The target is large ribosomal subunit protein uL24.

Target sequence: MKSLKIKKGDRVKVIAGNDKGAIGEVLSVDPARERVVVEGVNIRKHHRRDMPTPQGGTTKGGIISSEAPIHVSNVQLVTKIDGKDVVTRVGYRRVDVTKRRPDGSEYAAQRSVRYLKKEEAK

Starting binder sequence: SRYYLRRAKYIFRRIAERVEDERLRDVIREYVGYLEEYGMNERFVAPVLREVDKLVEAFGVERESEELRELARGLRELLREVERELAQ

Backbone model:
Amino acid sequence: MKSLKIKKGDRVKVIAGNDKGAIGEVLSVDPARERVVVEGVNIRKHHRRDMPTPQGGTTKGGIISSEAPIHVSNVQLVTKIDGKDVVTRVGYRRVDVTKRRPDGSEYAAQRSVRYLKKEEAK
Amino acid sequence: SRYYLRRAKYIFRRIAERVEDERLRDVIREYVGYLEEYGMNERFVAPVLREVDKLVEAFGVERESEELRELARGLRELLREVERELAQ
């Protein structure tokens, strides 16, 4: 399974296509296809026509709008520094943790912790 | 969540397999396609559920069989669950 460095809840800037320059929150991620859904970006409209029913009436059609997925290569992660959106990269570090076995015993382990490099810059 | 998306697709497919009206079947299958392409957008699932629920009601699908009655009830319950999550 592929892992994406962009996660749901991140803010991203669109760097290509018709929505270039837009900044929005990541609503969902698809690691296998390397795609994300960004709020307000790549909106598609879905139409249904009116349909007659067997009872002789008609169901009203309509339009549903949704943000369609875009490839992660078309976005950059941003974070706020002093009220401004600043492009950032993702880093990972290993952190010591204690895990539990089903019997309640504990053991030492490590896990990767994701961080945004601009937030950690000093 | 992926849970709601999986339940929605399951229910839609089961209804489409069983309904008598061919046009209704085709429309429900079209909505399955939308969920497969756009359903990772969690805000999209509730509008789709509402549209299919309207169609099921208008075509009287619950009267076609006991299984369709249970599926239609399940659809309505899923819609309520999704709308409750969005209200938070």

All structures and effects on binding described here are predicted by computation, and none has been measured.

## Variant 1

R43H + F59S gives a much lower predicted affinity than the starting binder. Both positions lie in the binder's third helix, where R43 forms a salt bridge with target E39 and touches L27, while F59 rests against target M51, T53 and P54. No reliable pose emerges, plausibly because histidine lacks arginine's reach and serine cannot cover a nonpolar patch.

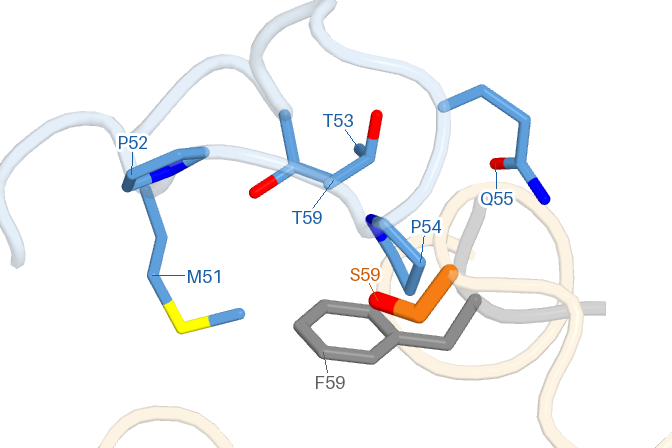
F59S beside target M51, T53 and P54, with the old side chain gray, the new one orange and target residues blue. The close-ups each come from a single predicted structure, whose polar contacts are dashed; the text follows the consensus of the predictions, so the two can differ.

## Variant 2

With Y31T + E51K, predicted affinity is lower. Both original residues meet target R48, Y31 from the second helix through its ring and E51 from the third through a salt bridge. The new pose is uncertain, but threonine offers less surface and lysine could repel that arginine.

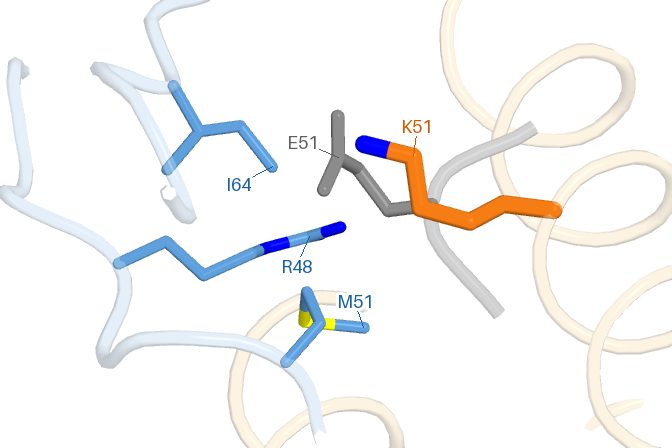
E51K near target R48, M51 and I64.

## Variant 3

Predicted affinity is far lower for L55D + F59N, and the binder finds no dependable placement. L55 lies against target R48 and T59, one helical turn from F59. Making both residues polar probably removes a continuous hydrophobic surface, a loss that aspartate's possible attraction to R48 would not repay.

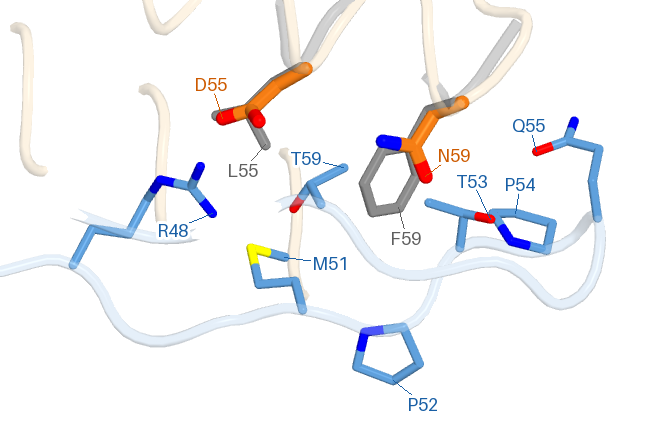
F59N and L55D laid onto the earlier design's pose, near target R48, M51, P54 and T59.

## Variant 4

E51S + F59T also leaves predicted affinity much lower. Serine cannot reproduce the salt bridge to target R48, and threonine is small for the patch formed by target M51, T53 and P54. Either could matter, and the complex is too uncertain to show which does.

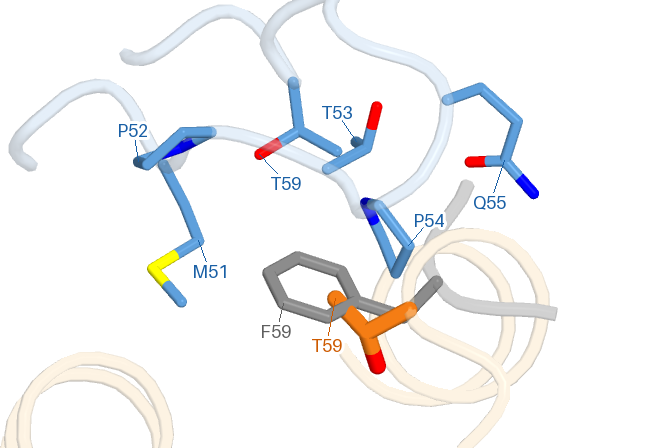
F59T facing target M51, T53 and P54.

## Variant 5

For R43Q + L55S, predicted affinity is lower, again without a trustworthy pose. Glutamine gives up the charge that pairs with target E39, and serine gives up the bulk that meets target R48 and T59. Keeping F59 is not enough to offset these changes.

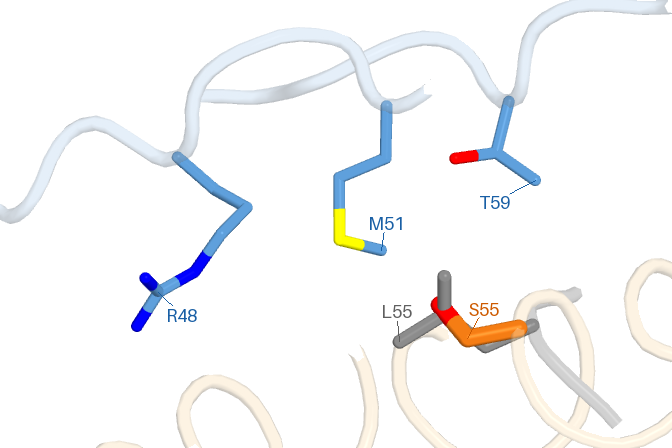
L55S near target R48, M51 and T59.

## Variant 6

V27W + A58Q results in lower predicted affinity. V27, in the second helix, contacts target M51, whereas A58, in the third, only grazes target T53, Q55 and T59. The larger side chains may crowd this region, though no well-defined complex is available to confirm it.

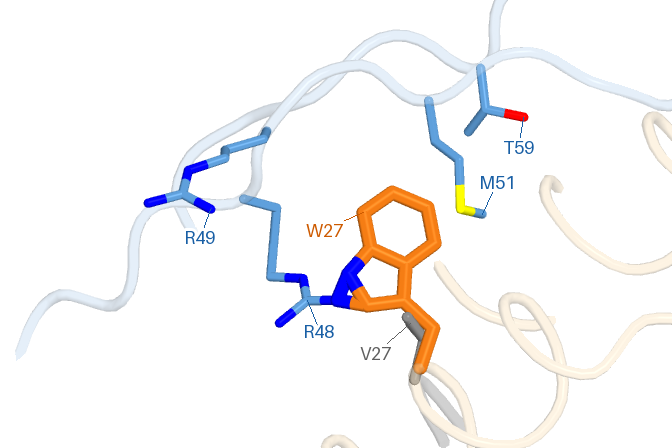
V27W near target R48, R49, M51 and T59.

## Variant 7

Predicted affinity is much higher with P47G + G60E. In the loop after the third helix, E60 settles against target Q55, which glycine hardly reached. Within that helix, G47 loses most of proline's contact with target I64.

Elsewhere, binder R23 gains a hydrogen bond to the backbone of target P52, and binder E37 and R43 gain salt bridges to target R35 and E67, respectively. Binder Y38, F44 and L55 lose contact with target R44, S66 and T59, respectively. Removing proline may let the helix seat differently, but its effect cannot be separated from that of E60. This variant becomes the running best.

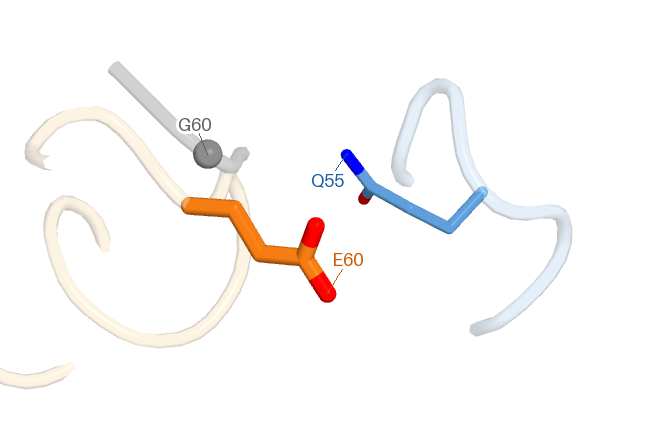
G60E beside target Q55.

## Variant 8

Against the new running best, M40S + F44Y has far lower predicted affinity. M40, in the loop between the second and third helices, nestles among target S28, V29, D30, V36, V37 and P69. Serine keeps only the backbone hydrogen bond to S28.

In the third helix, Y44 retains phenylalanine's contact with target I64, adds contacts with H46 and S66, and hydrogen-bonds to H46. Lost methionine burial probably outweighs these gains, although binder R23 and E51 also lose hydrogen bonds to the target backbone.

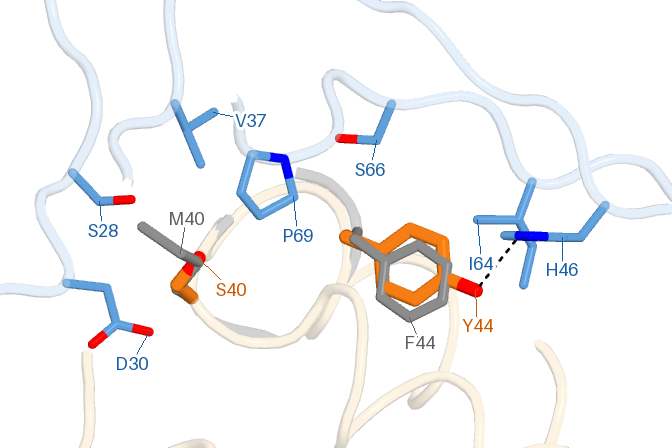
M40S and F44Y among target S28, V37, H46, I64, S66 and P69.

## Variant 9

F44S + E51H yields a much lower predicted affinity and no credible pose. In the running best, both original residues touch target I64, and E51 also pairs with target R48 and hydrogen-bonds to the backbone of G62. Losing a ring and an acid together likely weakens the hold on this strand and its flanking loops.

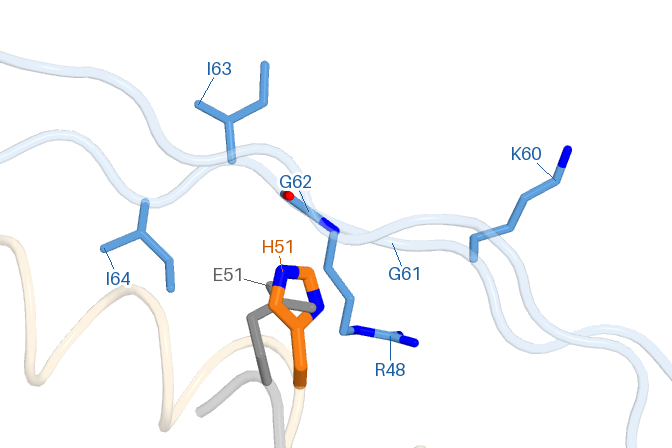
E51H laid onto the earlier design's pose, near target R48, G62 and I64.

## Variant 10

With E51N + F59W, predicted affinity is far lower and the binding mode is unresolved. Asparagine is shorter than glutamate and has no charge to offer target R48. Tryptophan stays aromatic but may fit poorly against target M51, T53 and P54, although the pairing prevents a verdict on it alone.

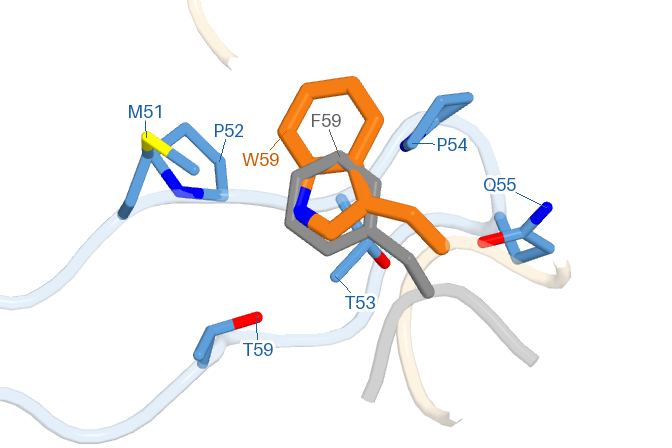
F59W against target M51, T53 and P54.

## Variant 11

The predicted affinity of M40A + L55D is much lower. Alanine is too short to fill methionine's site around target V29, V37 and P69, and aspartate replaces leucine's nonpolar contact with target R48. Reduced burial is a reasonable inference, since the variant cannot be placed with confidence.

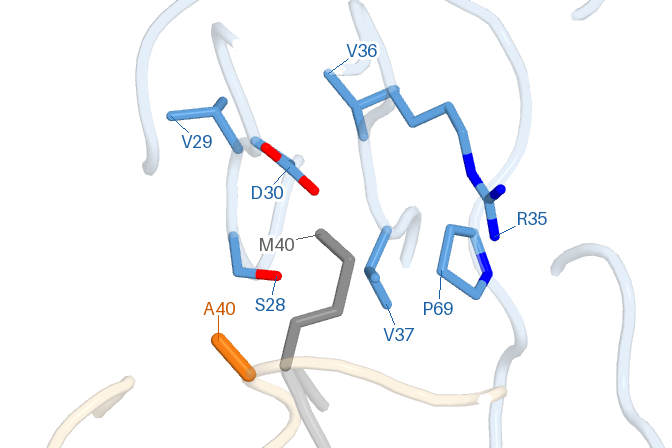
M40A near target V29, V37 and P69.

## Variant 12

Y34E + R43K gives higher predicted affinity. In the running best, Y34 of the second helix has no consistent partner, whereas E34 forms a salt bridge with target R48. K43 keeps arginine's bridge to target E67 but loses the one to E39.

Target R48 in effect changes partners, losing its salt bridge to binder E51 and its contact with binder L55. L55 regains target T59, binder K54 hydrogen-bonds to the backbone of target K60, and binder R23 releases the backbone of target P52. The new charge pair may explain the gain, though neither mutation is tested alone. Both join P47G + G60E in the running best.

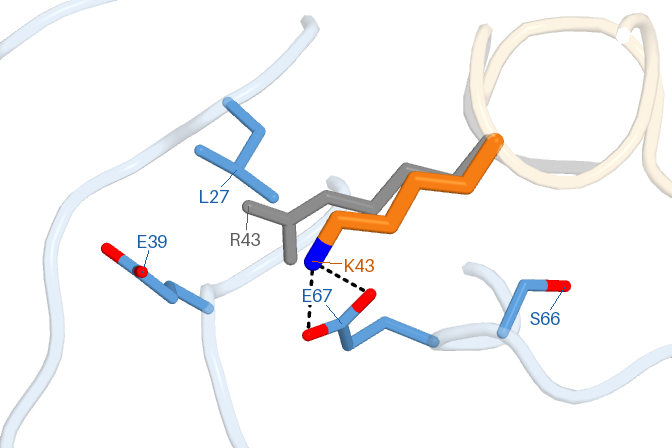
R43K near target E39 and E67.

## Variant 13

Predicted affinity is far lower for E37Q + F59A, which has no convincing pose. E37, in the second helix, forms salt bridges with target R33 and R35 that neutral glutamine cannot make. Alanine also removes the ring lying against target M51, T53 and P54, so two separate anchors are probably weakened.

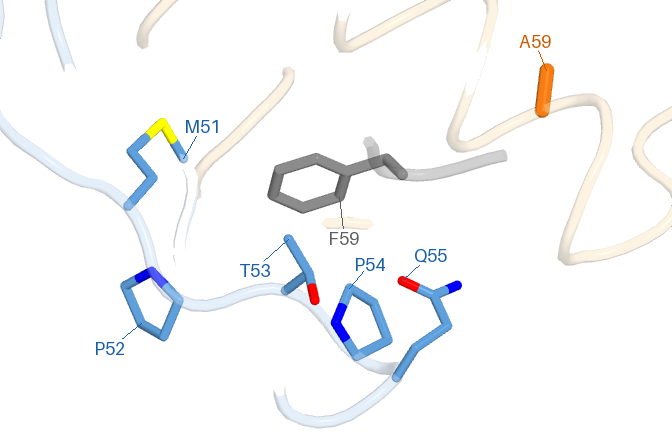
F59A laid onto the earlier design's pose, near target M51, T53 and P54.

## Variant 14

L55S + A58T comes out lower in predicted affinity. Leucine contacts target M51 and T59, while serine only brushes T59. T58 keeps alanine's contact with target T59 and adds T53, and binder E51 loses some contact with target G62. Threonine's extra methyl group apparently cannot make up for the missing leucine.

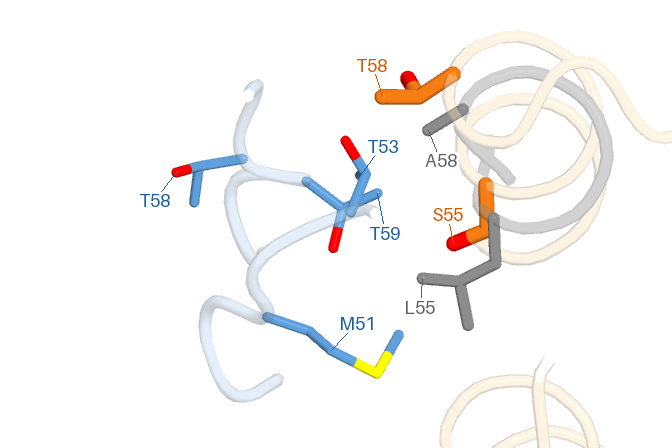
A58T and L55S beside target M51, T53 and T59.

## Variant 15

For E37D + F44R, predicted affinity is much lower, with the pose in doubt. Aspartate preserves the charge but may fall short of target R33 and R35. Arginine places a charge where phenylalanine rests against target H46 and I64, a surface likely better suited to a nonpolar ring.

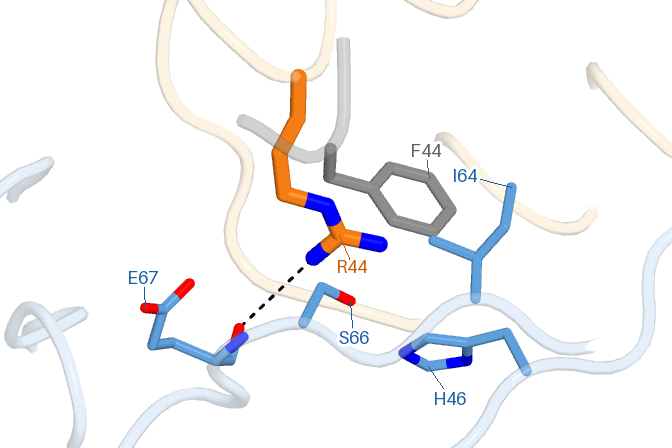
F44R near target H46, I64, S66 and E67.

## Variant 16

Y31Q + M40L has lower predicted affinity. Q31 trades tyrosine's ring contact with target R48 for a hydrogen bond. L40 keeps the backbone bond to target S28 and most of methionine's neighbors, but misses target V36.

The pose shifts, moving binder V27 from target M51 to P52 and giving binder R23 contacts with target P52 and T53. Binder E37 loses its salt bridge to target R35, and binder E51 its hydrogen bond to target G62. Branched leucine may seat less well than flexible methionine, but Y31Q could equally be responsible.

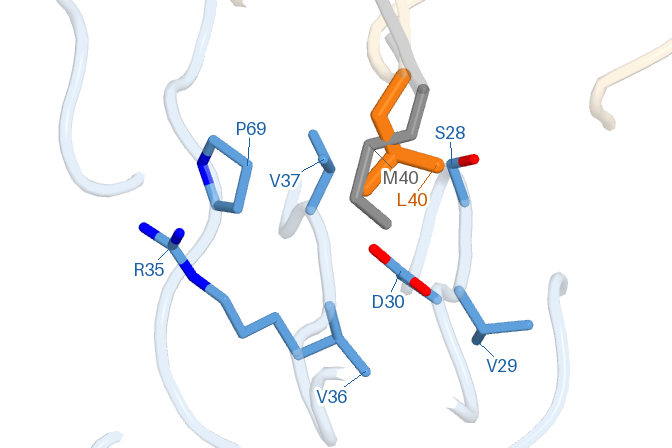
M40L among target S28, V29, V36, V37 and P69.

## What the predictions favor

The best design overall is variant 12, which carries Y34E + R43K + P47G + G60E. Its predicted affinity is much higher than that of the starting binder, and its interface is modelled with confidence.

Final binder sequence: SRYYLRRAKYIFRRIAERVEDERLRDVIREYVGELEEYGMNEKFVAGVLREVDKLVEAFEVERESEELRELARGLRELLREVERELAQ

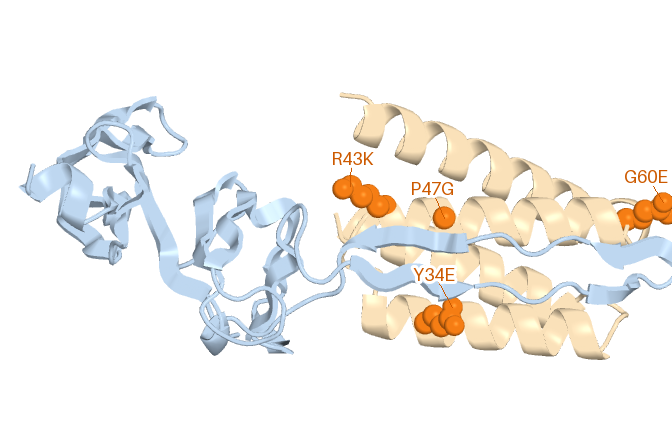
The whole final complex, with the target pale blue, the binder pale orange and side chains that differ from the start as orange spheres.

The predictions favor hydrophobic anchors spread along the target's strands and loops. Binder M40 supplies a long, flexible side chain around target V29, V36, V37 and P69, and F44 supplies a ring against target H46 and I64. Binder V27, L55 and F59 gather around target M51, with F59 extending to T53 and P54.

Around these anchors, the favored residues match the target's charges and hydrogen-bonding groups. Binder E34 pairs with target R48, E37 with target R33 and R35, and K43 with target E67, which binder N41 also hydrogen-bonds. Binder Y31 and E51 flank target R48, with E51 also reaching the backbone of G62. Glycine at binder position 47 and glutamate at 60, beside target Q55, are favored as a pair.

Because every mutation is tested with a partner, advice on single positions remains an inference. The predictions argue against small or polar residues at binder positions 40, 44, 55 and 59, against shortening or neutralizing E37 and E51, and against removing the positive charge at 43. Even similar replacements, such as M40L or F59W, appear only in variants with lower predicted affinity, so shape probably matters as well as hydrophobicity.